Scientist: The target is a bacterial BFN domain-containing protein, and the design is an 85-residue minibinder.

Target: MEQELMEVKVMGIVVDAKASNPVVVLVDLHGQKALPIWIGVFEAEAISRGLEDVVTLRPMTHDLLKQILDTLHTSLTRVVINDIKENTFFAKLHFNVEGKELIVDSRPSDAIALAVRVKAPIFITQSVVEATKHLGLLASRFLNEQDELKAIIEDMNPEDFGDFKM

Starting design: DDDDDDVIFSFGNFRVYRLPGGTYVLQIQFGDDSDDFDDNLRSAFKDLAELYLALAADDDDDDNDDDAELIFEILRMIYAVLNSQ

How does it sit?

Colleague: The binder's Tyr24, Leu26 and Ile28 pair backbone to backbone with the target's edge from Met11 to Ala17. Two binder helices cover nearby hydrophobic surface, including the target's Leu149 and Ile153. All structures and changes in binding here are predicted, not measured.

Scientist: Call the best design so far the template. In the binder's third helix, Phe72 lies against target residues Leu143 to Glu145 and Leu149, and Arg76 against Phe142 and Leu143. Does the Phe72Lys, Arg76Leu variant outperform the start?

Colleague: Yes, by a large predicted margin, and it becomes the template. Lys72 hydrogen-bonds to the target's Asn144, and Leu76 meets its Met11. Leucine may suit that greasy spot better than a charge, though either substitution could be responsible.

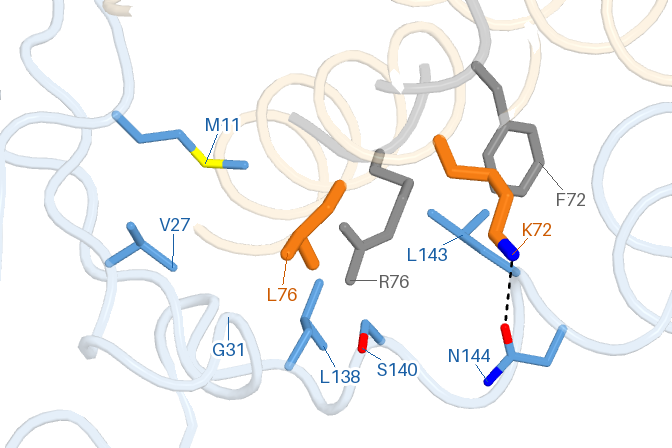
Arg76Leu and Phe72Lys near target Met11, Leu143 and Asn144, with old side chains gray, new ones orange and target residues blue. Only one of the repeated predictions is pictured each time, with dashes for its possible hydrogen bonds; the text counts only contacts that most of the models share.

Scientist: Consider Leu19Lys with Gly21Ser. Strand residue Leu19 touches the target's Leu51 and Glu52, while loop residue Gly21 has no steady partner. Does the pair raise, lower or preserve binding?

Colleague: It raises predicted binding, and both carry forward. Ser21 touches Leu51 and hydrogen-bonds to Glu52 through backbone and side chain, while Lys19 rests against Glu52. A hydroxyl and a positive charge plausibly suit that acid.

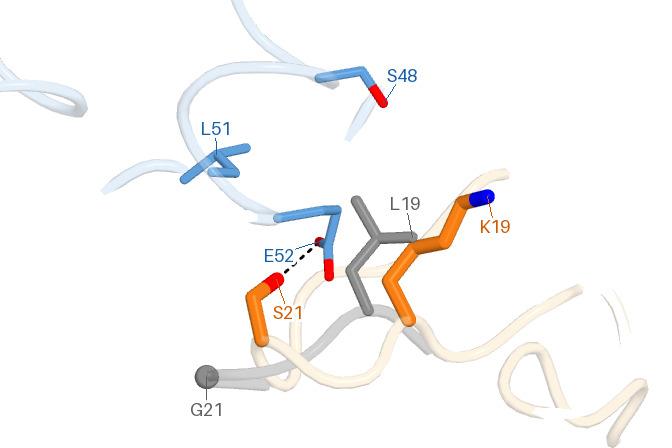
Leu19Lys and Gly21Ser beside target Leu51 and Glu52.

Scientist: Next come Ser21Gly, at that Glu52 contact, and Val81Ile, where the third helix meets the target's Val14, Val23 and Trp38. True or false: this variant outperforms the template.

Colleague: False, it is predicted to fall far behind. Gly21 loses the serine's contacts, while Ile81 adds the target's Val25. The missing hydrogen bonds are a likely cost, though isoleucine may also crowd its site.

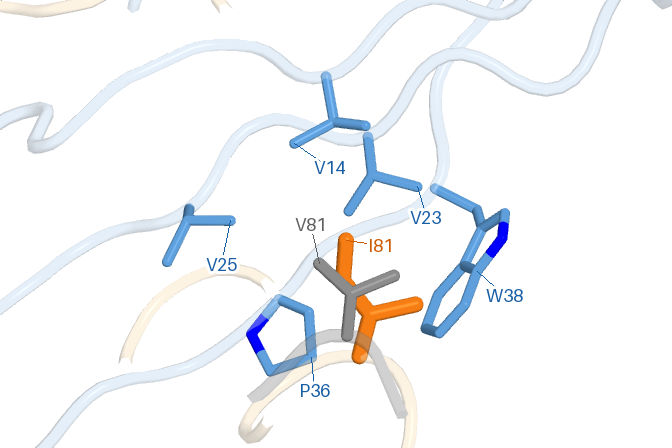
Val81Ile among target Val14, Val23, Val25 and Trp38.

Scientist: Binder strand residue Thr23 touches the target's Val10 and Leu51, and Ser84 touches its Pro36 and hydrogen-bonds to Trp38. Does Thr23Ser with Ser84Ala improve or worsen binding?

Colleague: It worsens predicted binding. Ser23 bonds to Val10's backbone, but Ala84 cannot keep the Trp38 bond, and Ser21 loses its bonds to Glu52. Those losses probably outweigh the gain.

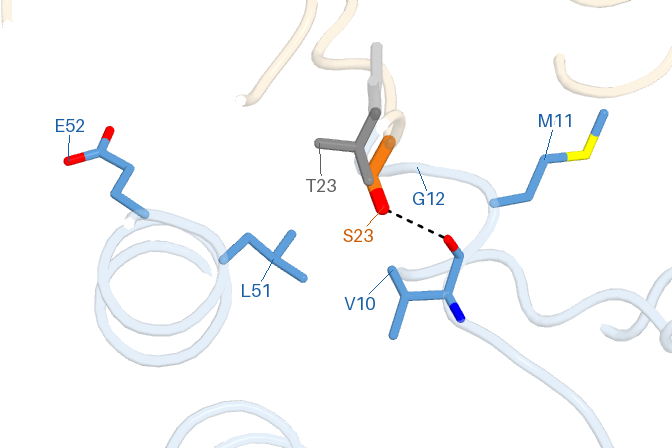
Thr23Ser near target Val10, Met11 and Leu51.

Scientist: In the binder's second helix, Asp35 grazes the target's Lys18, and Lys46 leans on its Ile153. Does Asp35Ile with Lys46Thr reduce binding?

Colleague: Yes, sharply in the prediction. The variant cannot be placed with confidence, so contacts offer no explanation. Both new residues are beta-branched, which might unsettle the helix.

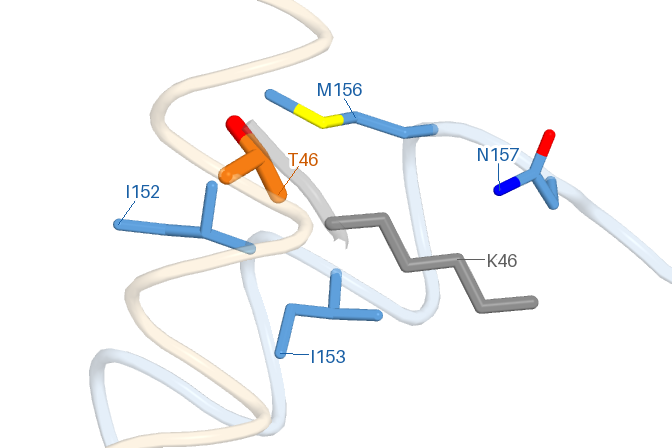
Lys46Thr, laid onto the template's pose, near target Ile153 and Met156.

Scientist: Arg42, in the same helix, rests on the target's Met156. Does Arg42Met outperform the template?

Colleague: No, they are predicted to perform alike, so the template stays. Met42 keeps the contact, suggesting that it needs no charge.

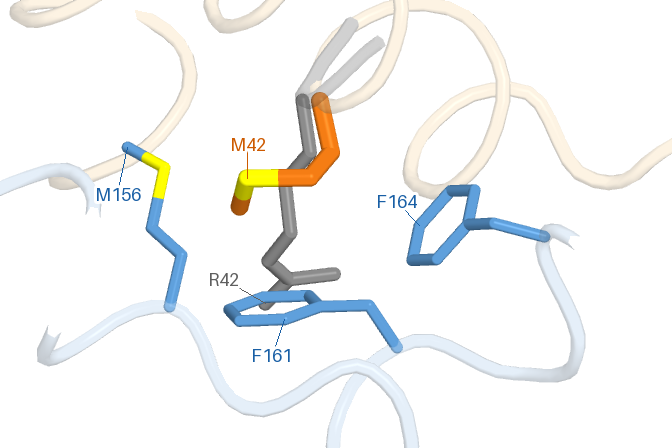
Arg42Met beside target Met156.

Scientist: Consider Gln27Asn with Leu53Val. The binder's Gln27 touches Val15 on the target strand, and Leu53 touches Gln146, Leu149 and Lys150 on a target helix. Is binding raised, lowered or preserved?

Colleague: Preserved, by prediction, and neither is kept. Asn27 still touches Val15, while Val53 only brushes Gln146. Leucine's full reach seems dispensable here.

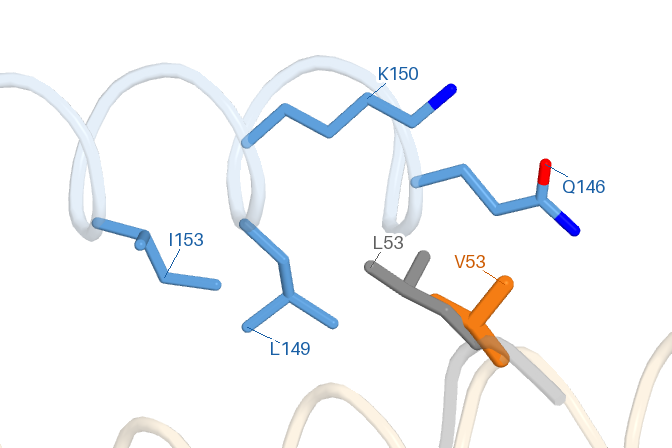
Leu53Val facing target Gln146, Leu149 and Lys150.

Scientist: In the third helix, Glu73 skims the target's Met11, and Leu75 sits on its Leu149. True or false: Glu73His with Leu75Phe outperforms the template.

Colleague: False, predicted binding is far weaker. His73 still only skims Met11, and Phe75 adds the target's Leu143. However, binder Phe37 parts from target Val14, and binder Phe45 from Leu149. The bulkier ring may disturb neighboring packing, though histidine could contribute.

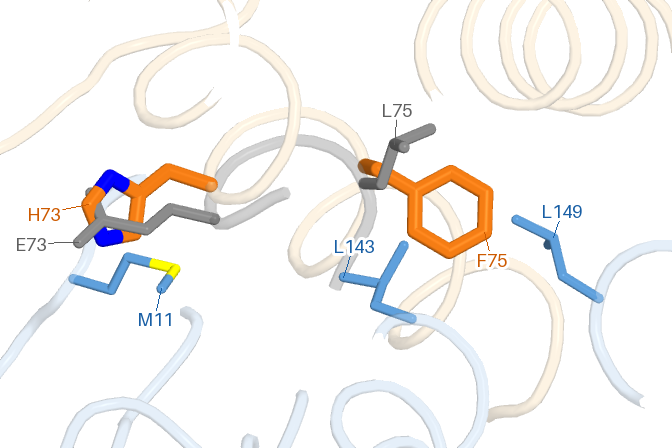
Leu75Phe and Glu73His near target Met11, Leu143 and Leu149.

Scientist: The binder's Leu26 pairs with the target's Ile13 and Val15 and rests on Val14. Its Glu69 forms a salt bridge with the target's Arg141. Does Leu26Gln with Glu69Ser improve or worsen binding?

Colleague: It greatly worsens predicted binding. The pose shifts, Gln26 loses its backbone pairing, and Ser69 has no steady partner. A polar side chain probably fits poorly against Val14, although the lost bridge could also matter.

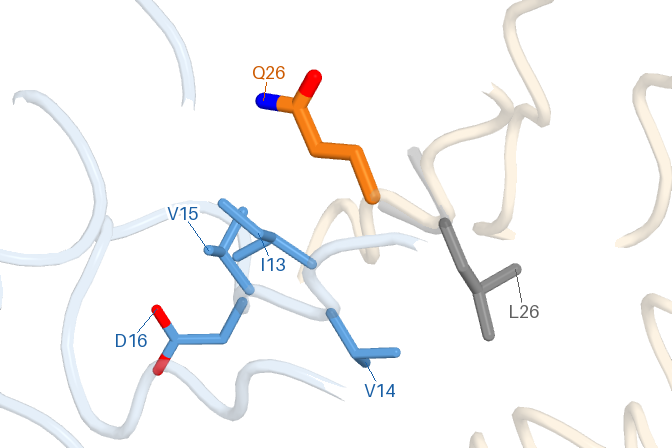
Leu26Gln along target Ile13, Val14, Val15 and Asp16.

Scientist: Further along the binder strand, Ile28 makes backbone bonds with the target's Val15 and Ala17. Does Ile28Leu reduce binding?

Colleague: No, predicted binding increases, and this becomes the template. Leu28 keeps the pairing and also rests against the target's Asp16. Branching one carbon farther out seems to fit better.

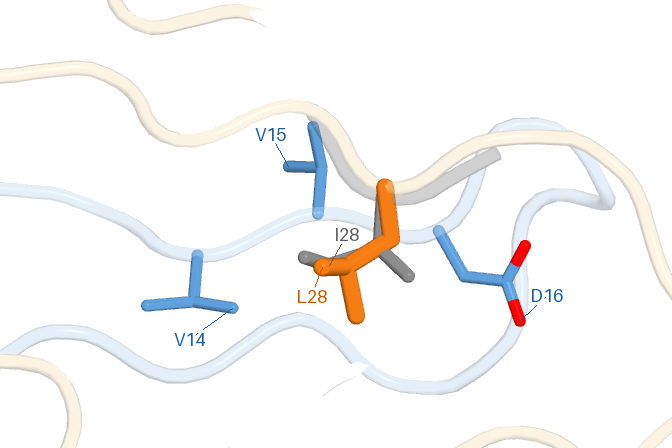
Ile28Leu beside target Val15 and Asp16.

Scientist: Thr23 now touches the target's Val10, Met11 and Leu51, and Glu73 still skims Met11. Does Thr23Ser with Glu73Gln outperform the template?

Colleague: No, it is predicted to underperform badly. Gln73 settles against Met11, but Ser23 leaves it, bonding to Val10's backbone. Ser21's bonds to Glu52 vanish, as in the earlier Thr23Ser variant. Threonine's methyl may help position that loop, though neither variant isolates it.

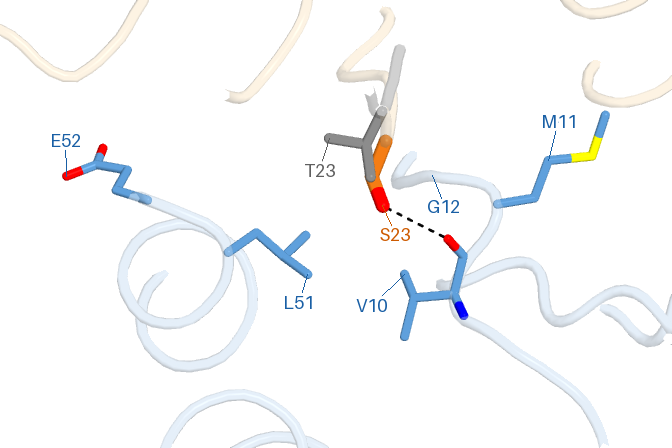
Thr23Ser near target Val10, Met11, Leu51 and Glu52.

Scientist: Consider Lys19Glu with Leu28Val, whose current residues lie against the target's Glu52 and Asp16 respectively. Does binding rise, fall or hold?

Colleague: The prediction has it falling. Glu19 puts one negative charge beside another, and the shorter Val28 keeps its backbone bonds but misses Asp16. Either could explain the drop.

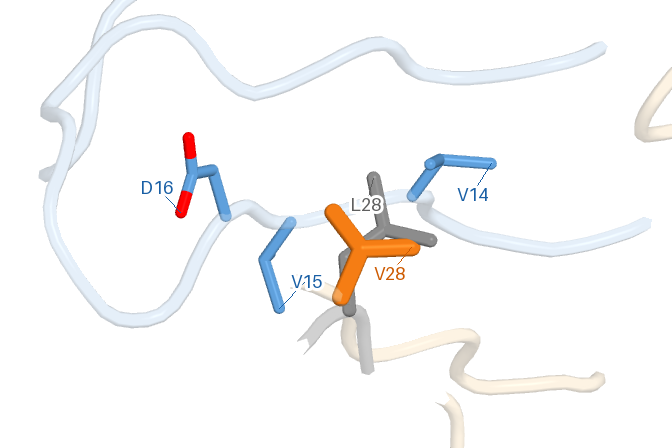
Leu28Val beside target Val15 and Asp16.

Scientist: The binder's Tyr24 pairs with the target's Met11 and Ile13, and loop residue Phe30 touches its Ala17. True or false: Tyr24His with Phe30Trp outperforms the template.

Colleague: False, it is expected to bind far less well. His24 keeps the pairing, Trp30 lies against the target's Asp16 and Lys18, and Ser21 leaves Leu51. These contacts don't readily explain so large a loss.

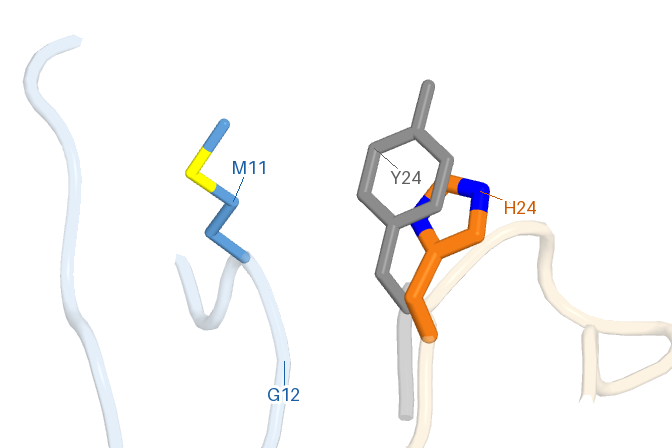
Tyr24His by target Met11 and Gly12.

Scientist: Now Tyr24Phe, at the same pairing position, comes with Tyr79Ala, whose ring meets the target's Phe142 and Ile152. Do they improve or worsen binding?

Colleague: Neither; the prediction looks neutral, and the template stands. Phe24 keeps the backbone bonds, while Ala79 retains Phe142 and trades Ile152 for Met166. Neither the hydroxyl at 24 nor the ring at 79 appears essential.

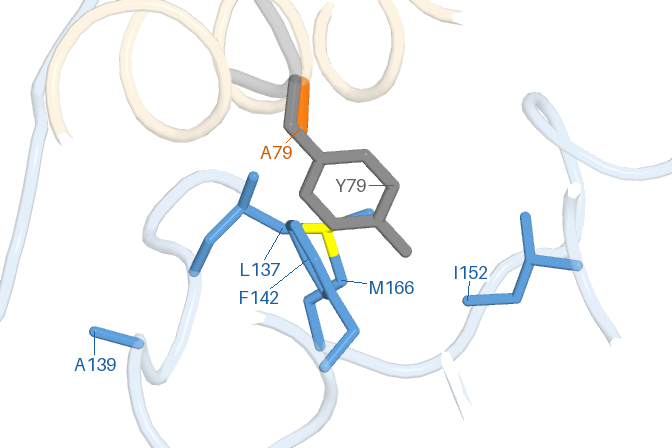
Tyr79Ala near target Phe142, Ile152 and Met166.

Scientist: The binder's loop residue Gln29 has no steady contact, and Glu69 bridges to the target's Arg141. Does Gln29Asn with Glu69Asp reduce binding?

Colleague: No, predicted binding holds, and neither carries forward. Asn29 brushes the target's Asp16 to Lys18, and the shorter Asp69 loses the bridge. That bridge thus seems expendable, which points to Leu26Gln as the likelier cause of the drop when paired with Glu69Ser.

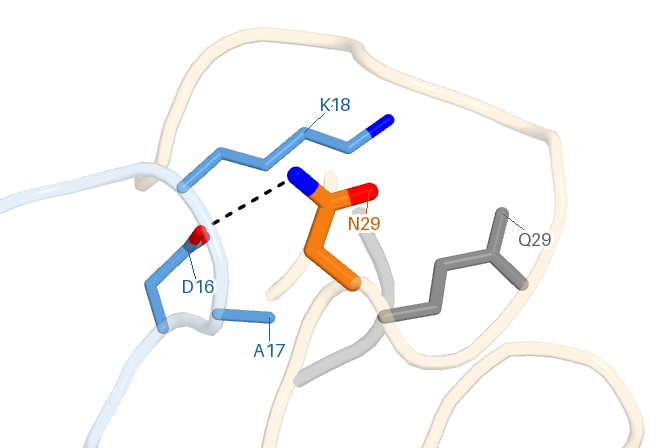
Gln29Asn near target Asp16, Ala17 and Lys18.

Scientist: Which design is best overall?

Colleague: The one carrying Leu19Lys, Gly21Ser, Ile28Leu, Phe72Lys and Arg76Leu. It is predicted to bind far better than the start, with a confidently modelled interface.

Final design: DDDDDDVIFSFGNFRVYRKPSGTYVLQLQFGDDSDDFDDNLRSAFKDLAELYLALAADDDDDDNDDDAELIKEILLMIYAVLNSQ

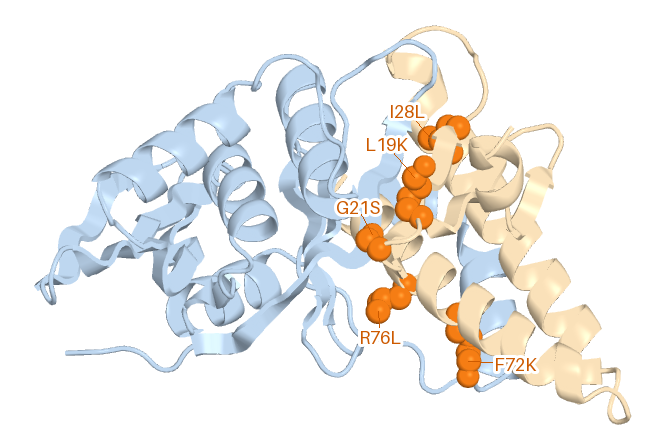
The final complex, with the target pale blue, the binder pale orange and side chains that differ from the start as orange spheres.

Scientist: What does this target want from a binder?

Colleague: The predictions favor a strand paired with the target's Met11 to Ala17, with tyrosine or phenylalanine at binder position 24 and leucine at 26 and 28. Near the target's Leu51 and Glu52, they favor Lys19, a hydrogen-bonding Ser21 and Thr23. The binder's helices supply hydrophobic cover: Phe45 and Leu75 against the target's Leu149, Leu76 and Met77 against Met11, and Val81 against Trp38. Lys72 accompanies Leu76, while positions 42, 53, 69 and 79 tolerate the changes tried.

The predictions argue against an acid at 19, losing Ser21's hydrogen bonds, serine at 23, a polar residue at 26 and extra bulk at 75. Those cautions come from paired substitutions; only Leu28's benefit is shown on its own.